# Recognizing the helical face of a WXG100 protein

A long, largely nonpolar surface bordered by charges poses a problem of both shape and solvation. A binder must fit leucines and aromatic rings over several helical turns, while giving nearby polar groups either a partner or access to water. Here the surface belongs to a WXG100 family type VII secretion target from Actinomycetota, and the binder is an 89-residue miniprotein. All structures and binding effects described here are computed rather than measured.

Target sequence, possibly one domain of the protein: MAQLGADVEQLDRMAAKFEQHAGQIEDTIRILGGEVESVWWEGSDAQRFKSDWNGTHRSNLQRLCQELRQTAGQVKKQAAQQRQTSQA

Starting binder: NNYKKKLKKKFLVYALLLYRSVEFFMSVSSSAGSSSSSSSLTSSMIDVIYDFAKSIYDNVLADDDDDDDDEKKEKKKVLKKLERMRRAQ

Computed backbone of the complex, before any changes:
Amino acid sequence: MAQLGADVEQLDRMAAKFEQHAGQIEDTIRILGGEVESVWWEGSDAQRFKSDWNGTHRSNLQRLCQELRQTAGQVKKQAAQQRQTSQA
Amino acid sequence: NNYKKKLKKKFLVYALLLYRSVEFFMSVSSSAGSSSSSSSLTSSMIDVIYDFAKSIYDNVLADDDDDDDDEKKEKKKVLKKLERMRRAQ
Repeated sequence: MAQLGADVEQLDRMAAKFEQHAGQIEDTIRILGGEVESVWWEGSDAQRFKSDWNGTHRSNLQRLCQELRQTAGQVKKQAAQQRQTSQA
Repeated sequence: NNYKKKLKKKFLVYALLLYRSVEFFMSVSSSAGSSSSSSSLTSSMIDVIYDFAKSIYDNVLADDDDDDDDEKKEKKKVLKKLERMRRAQ
């Protein structure tokens, strides 16, 4: 049962998807965080969102981004290892 | 006024983009079977995105004065996606 080529290609696609979503979350952190700090936005809603962003959301999203990047790296290593095994 | 409209539009775009990540996490969970440990990891990731997207909706998007019809439609999309995430938790 020779699924080695399909397995490698599917692993590469899965790693790319994890990287894509990690990048989207990192862009969200950078762009929205920058807007929160730089745009003239006042009021109780603004103060509440800024407090929640600095106290909870930024760190949780950063952790999520790290986990996705680690998963993508693990999947890439699996693809590389299977590629080597297939060539042997 | 112009600042708030620009801010709302940007947050709306990113809330919808984050929902696409939730769809991915749910699809990965479905493929991995019904293991409780696999579901727990995916559920934790969904919780993080839900909490942030809800905070955007409650503090940025829902505070509207003169939203046009297009903005109202996009807000309804975000609200529907928030309800979808809540049911998946």

The binder lays two helices against the target. The first runs from binder Leu7, beside target Trp41, to binder Phe24 and Phe25, near target Phe18 and Leu68. The second sets binder Phe52 among target Leu32, Phe49, Trp53, His57 and Leu61. Each design makes substitutions in the running best, initially the starting binder, and is compared with it.

## 1. Lys10Arg/Val48Ala

Lys10Arg/Val48Ala is predicted to bind more weakly. Binder Lys10 forms a salt bridge with target Glu35 and rests against target Ile31 and Leu32; arginine keeps the bridge but leaves both nonpolar neighbors. On the second helix, alanine scarcely reaches target Asn60, Leu61 and Leu64, which valine covers. Either loss of packing could explain the result.

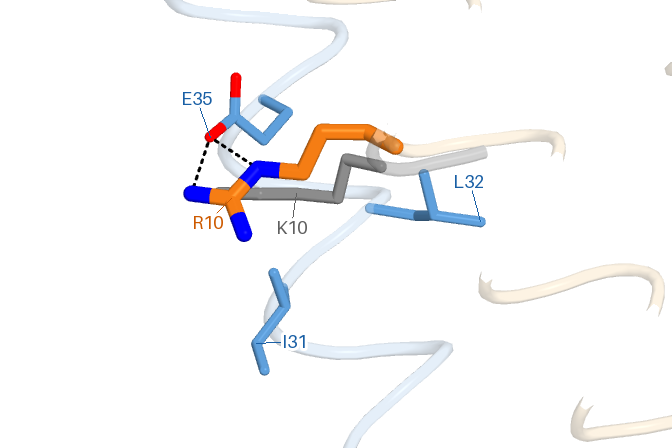
Lys10Arg beside target Ile31, Leu32 and Glu35, with the old side chain gray, the new one orange and target residues blue. Here and below, any dashes link polar atoms that lie close in one sampled model; the description keeps to bonds found in a majority of the models.

## 2. Tyr3Trp/Arg20Gln

With Tyr3Trp/Arg20Gln, predicted binding is essentially unchanged. Tryptophan lies against the target's Val39, Trp40 and Trp41, a loop that tyrosine only grazes, while binder position 20 stays at the margin near target His21. The added contact brings no evident net benefit, and neither substitution is kept.

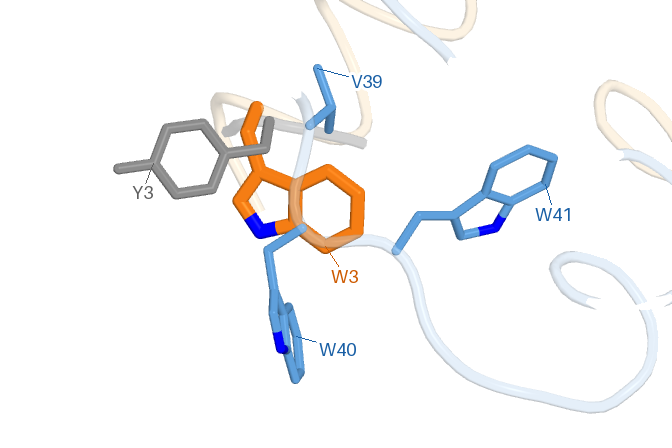
Tyr3Trp beside target Val39, Trp40 and Trp41.

## 3. Tyr14Phe/Asn59Tyr

The Tyr14Phe/Asn59Tyr design is predicted to bind far more weakly. Without its hydroxyl, the binder's ring at position 14 leaves target Ile31 and meets Ile25 and Leu61, while binder Phe52 loses target Leu32. Tyrosine at binder position 59 still touches target Arg48 and Phe49 but lacks asparagine's hydrogen bond to the arginine. Both the repacking and the missing bond may contribute.

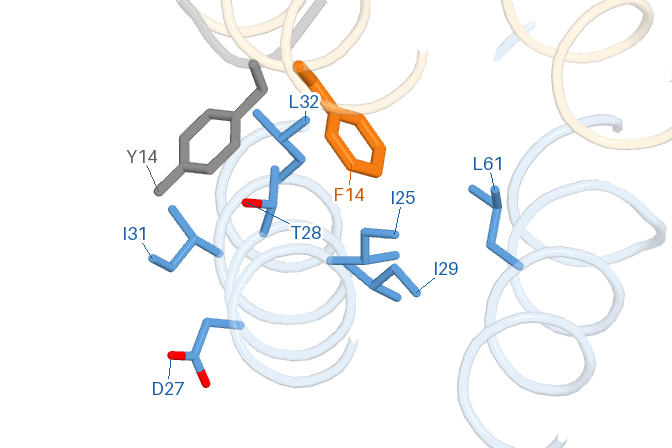
Tyr14Phe among target Ile25, Thr28, Ile31, Leu32 and Leu61.

## 4. Phe24Tyr/Asp51Phe

Phe24Tyr/Asp51Phe is predicted to bind much more weakly. Binder Phe24 sits against target Met14, Lys17, Phe18 and His21, and tyrosine gives up the methionine. Binder position 51 only brushes target His57 with either side chain. A hydroxyl may fit poorly at the first site, or an uncovered hydrophobic ring at the second, but the small contact changes do not account for so large an effect.

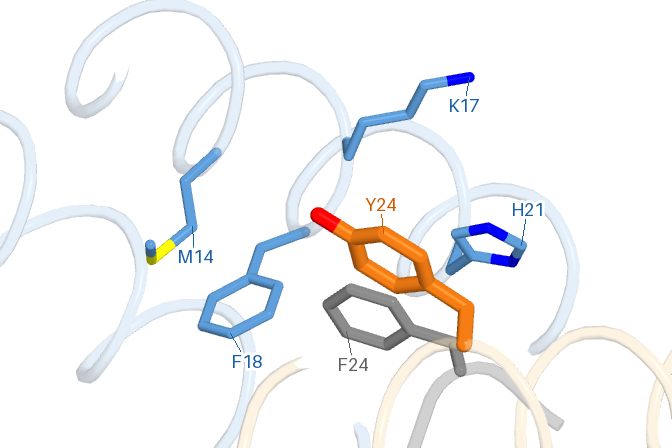
Phe24Tyr beside target Met14, Lys17, Phe18 and His21.

## 5. Tyr14Phe/Leu41Arg

Carrying Tyr14Phe/Leu41Arg, the binder is predicted to bind far more weakly. Its new Arg41 forms a salt bridge with target Glu67, which leucine hardly reaches. Binder Phe14 again abandons target Ile31, now for Ile25, Ile29 and Leu61, and binder Lys10 also loses that isoleucine. A new ion pair and additional nonpolar neighbors thus offer no guarantee of a better fit.

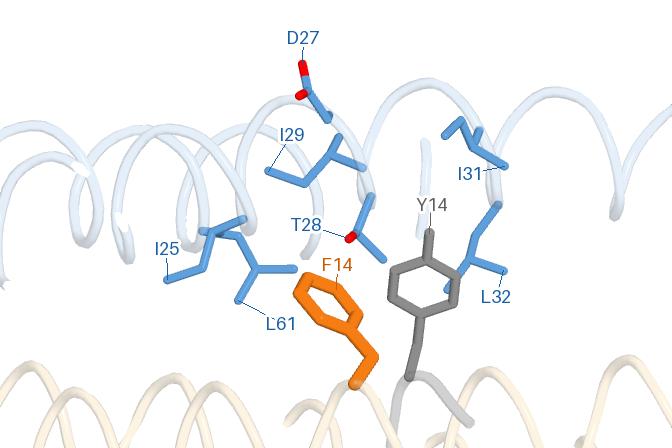
Tyr14Phe with target Ile25, Thr28, Ile29, Ile31, Leu32 and Leu61.

## 6. Tyr3Glu/Val48Leu

The pair Tyr3Glu/Val48Leu gives a design predicted to bind more weakly. Binder Glu3 remains peripheral, near target Val39. Leucine at binder position 48, although larger than valine, retains target Asn60 while losing Leu61 and Leu64. Taken with the alanine of design 1, this suggests that valine's compact branched shape suits the spot, though neither design isolates it.

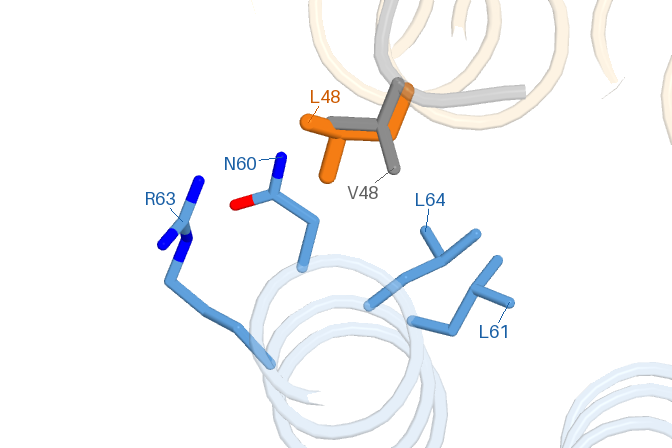
Val48Leu beside target Asn60, Leu61, Arg63 and Leu64.

## 7. Phe11Lys/Arg20Gln

Phe11Lys/Arg20Gln is predicted to bind far more weakly. Binder Phe11 occupies a hydrophobic patch formed by target Leu32, Val36 and Phe49. Lysine exchanges Val36 for target Trp41 and brings a charge among nonpolar groups, probably at a cost in desolvation. Because the marginal Arg20Gln also appears in the neutral design 2, lysine is the likelier cause.

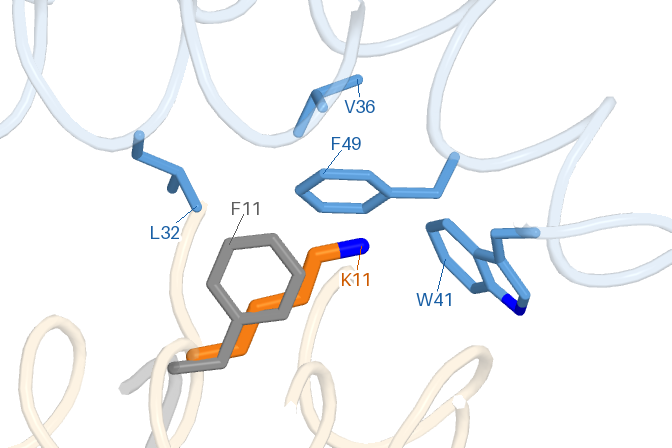
Phe11Lys among target Leu32, Val36, Trp41 and Phe49.

## 8. Tyr14Phe/Glu23Lys

With Tyr14Phe/Glu23Lys, the binder is predicted to bind much more weakly. Its position 23 makes no lasting target contact in either form. Binder Phe14 once more trades target Ile31 for residues including Ile25 and Leu61, and binder Phe52 loses target Leu32 and Phe49. Tyr14Phe is never tested alone, but similar results with three different partners implicate it. The hydroxyl may hold the ring nearer solvent, where it leaves neighboring packing undisturbed.

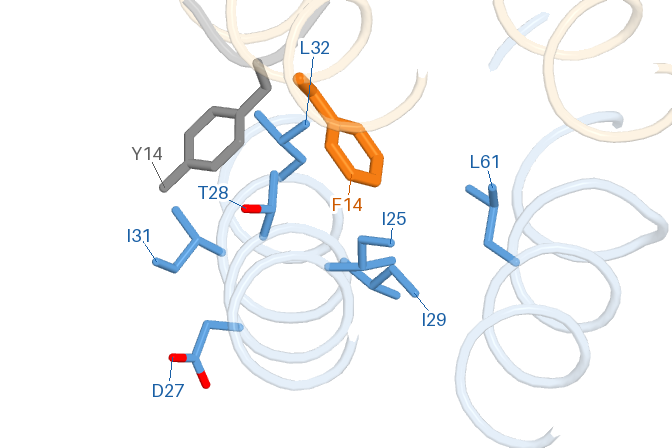
Tyr14Phe near target Ile25, Thr28, Ile29, Ile31, Leu32 and Leu61.

## 9. Lys10Val/Ser21Gln

The Lys10Val/Ser21Gln design is predicted to bind more weakly. Glutamine preserves serine's hydrogen bond to target His21 and adds one to target Gln24. Valine, short and uncharged, forfeits the salt bridge to target Glu35 and most of lysine's packing. That loss plausibly outweighs the new bond. The starting binder remains the running best.

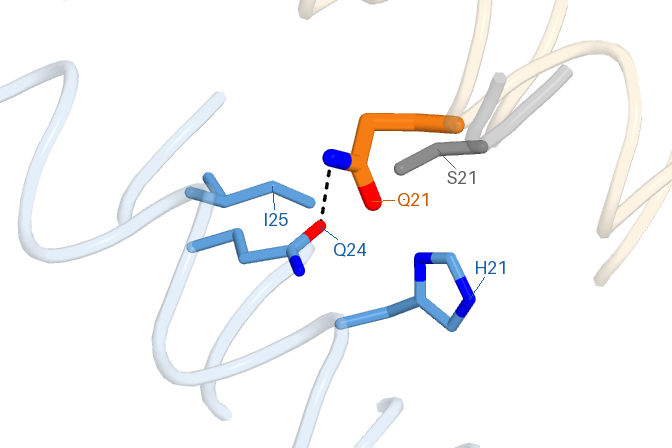
Ser21Gln beside target His21, Gln24 and Ile25.

## 10. Leu7Phe/Met45Ile

Leu7Phe/Met45Ile is predicted to bind more tightly and becomes the running best. Phenylalanine keeps leucine's contacts with target Glu35 and Trp41 and extends to Val39. Isoleucine holds target Leu64 but releases Leu68, while binder Phe25 gains target Phe18 and His21. Fuller coverage of the target loop by a flat ring is a reasonable explanation, although the two substitutions cannot be separated.

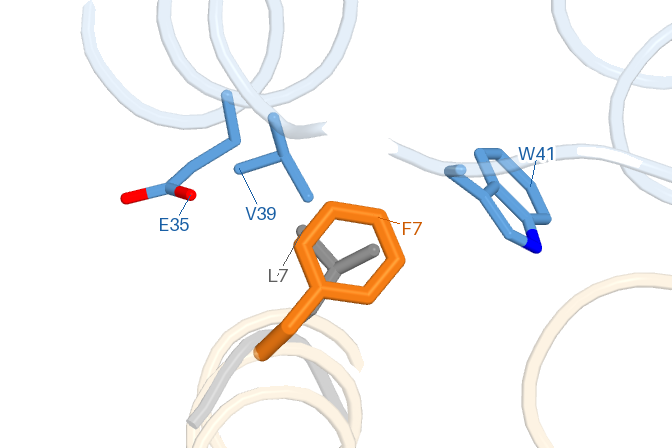
Leu7Phe beside target Glu35, Val39 and Trp41.

## 11. Asn59Glu/Val60Met

Adding Asn59Glu/Val60Met gives a design predicted to bind far more weakly. In the running best, binder Asn59 hydrogen-bonds to target Arg48 beside Asp45, and binder Val60 rests on target Trp41 and Phe49. The variant cannot be placed reliably, so its contacts are unknown. Repulsion from the aspartate and crowding by the longer methionine are only possibilities.

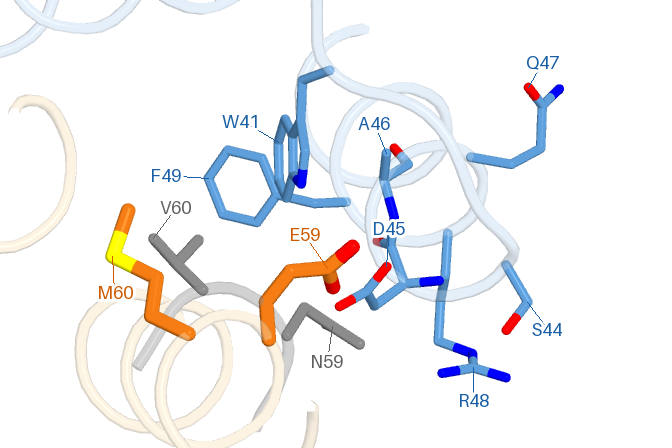
Asn59Glu/Val60Met, laid onto the earlier design's pose, near target Trp41, Asp45, Arg48 and Phe49.

## 12. Phe24Asp/Ile56Leu

Phe24Asp/Ile56Leu is predicted to bind much more weakly. Aspartate retains target His21 but loses the ring's contacts with Lys17 and Phe18. Leucine, like isoleucine, meets target Phe49, and binder Asp63 now approaches the like charge of target Asp45. Lost aromatic packing seems the simplest explanation, with repulsion perhaps adding to it.

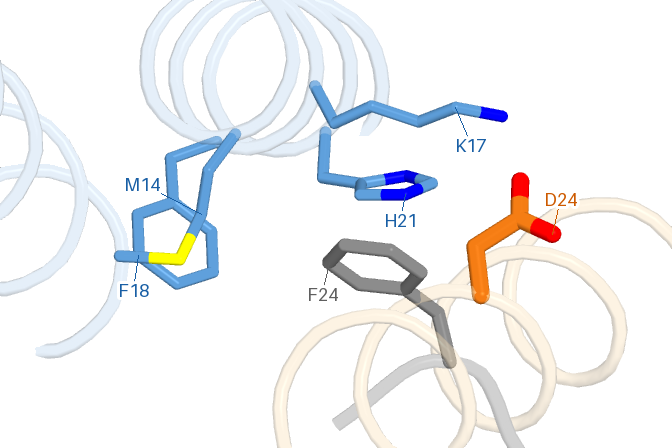
Phe24Asp beside target Met14, Lys17, Phe18 and His21.

## 13. Phe24Met/Ser55Ala

With Phe24Met/Ser55Ala, the design is predicted to bind far more weakly. No dependable bound arrangement emerges, leaving only the old contacts to interpret. Methionine replaces the rigid ring lying against target Phe18 and His21, and alanine removes the hydroxyl that bonds to target His57. Either feature could help to position the binder.

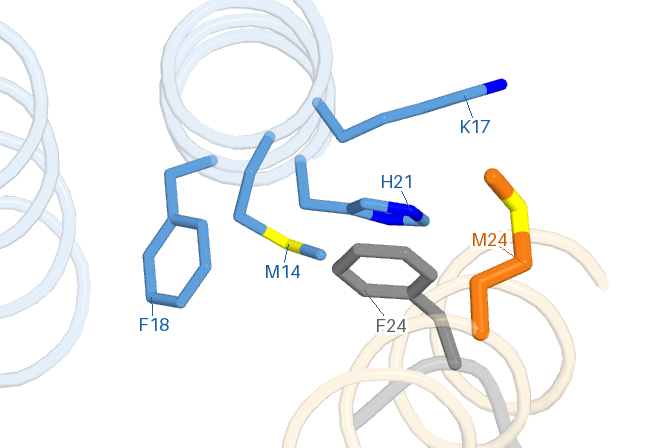
Phe24Met, laid onto the earlier design's pose, near target Met14, Lys17, Phe18 and His21.

## 14. Lys4Gln/Phe25Tyr

Lys4Gln/Phe25Tyr is predicted to bind more weakly. Neither lysine nor glutamine at binder position 4 engages the target consistently. Tyrosine keeps target Phe18 and Leu68 but loses His21, and binder Leu17 parts from target Gln24. The extra hydroxyl may be difficult to accommodate here. Design 10 remains the running best.

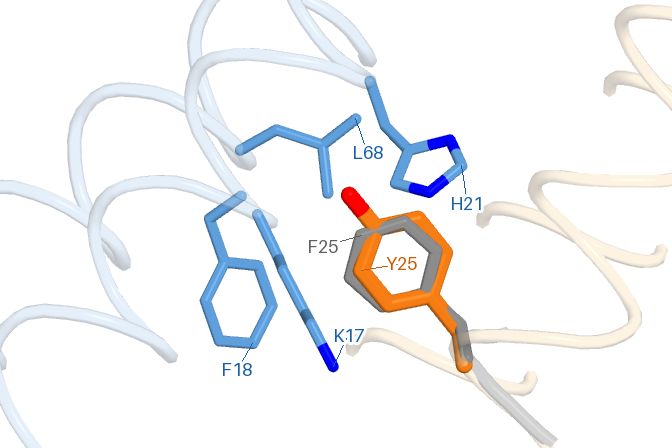
Phe25Tyr among target Lys17, Phe18, His21 and Leu68.

## 15. Phe25Val/Ser38Ile

The Phe25Val/Ser38Ile design is predicted to bind more tightly, and both substitutions are carried forward. Valine only skims target Phe18 and Leu68, while isoleucine makes light contact with target Phe18 and Thr71, where serine has nothing steady. The firmer gains lie nearby: binder Val28 meets target Phe18, and target Glu67 acquires packing from binder Leu41 and a hydrogen bond from binder Ser44. Removing a bulky ring, adding a nonpolar branch, or both may let this end settle closer.

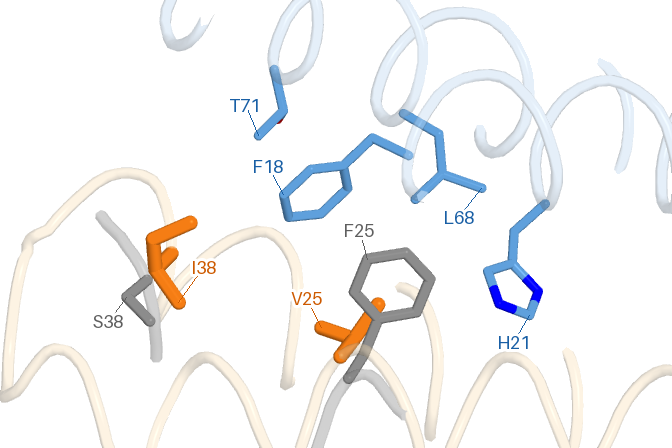
Phe25Val/Ser38Ile near target Phe18, His21, Leu68 and Thr71.

## 16. Lys4Val/Leu41Asn

After Lys4Val/Leu41Asn, the binder is predicted to bind more weakly. Valine adds contact with target Trp41. Asparagine hydrogen-bonds to target Thr71 but surrenders leucine's packing across Phe18, Glu67, Leu68 and Thr71, and binder Val28 loses target Phe18. The polar bond probably repays too little of the lost nonpolar burial.

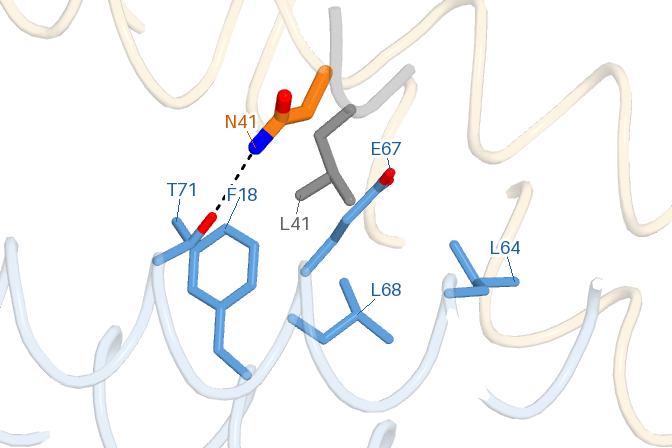
Leu41Asn among target Phe18, Leu64, Glu67, Leu68 and Thr71.

## The resulting complex

Design 15 is the best overall, combining Leu7Phe/Phe25Val/Ser38Ile/Met45Ile. It is predicted to bind far more tightly than the starting binder, and its interface is modelled with confidence.

Final sequence: NNYKKKFKKKFLVYALLLYRSVEFVMSVSSSAGSSSSISSLTSSIIDVIYDFAKSIYDNVLADDDDDDDDEKKEKKKVLKKLERMRRAQ

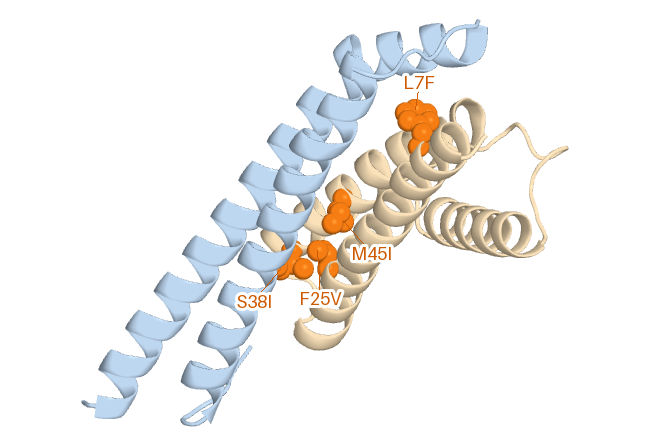
The final complex, with the target pale blue, the binder pale orange and side chains that differ from the start as orange spheres.

## What this target asks of a binder

The predictions favor an aromatic and aliphatic core, although paired substitutions make each positional preference an inference. On the binder's first helix, Phe7 covers the target loop, Phe11 and Tyr14 flank target Leu32, and Phe24 meets target Phe18 and His21. On the second, binder Ile45, Val48 and Ile49 cover target Leu64, while binder Phe52, Ile56 and Val60 surround target Phe49. Near target Phe18, the favored binder combination is a small Val25 with nonpolar Val28, Ile38 and Leu41.

At the edges, the predictions favor retaining polar partners: binder Lys10 for target Glu35, binder Ser21 and Ser55 for target His21 and His57, binder Ser44 for target Arg63 and Glu67, and binder Asn59 beside target Arg48. They argue against charge at binder position 11, removing the hydroxyl at 14, replacing phenylalanine at 24, resizing valine at 48, and trading broad nonpolar packing for an isolated polar bond.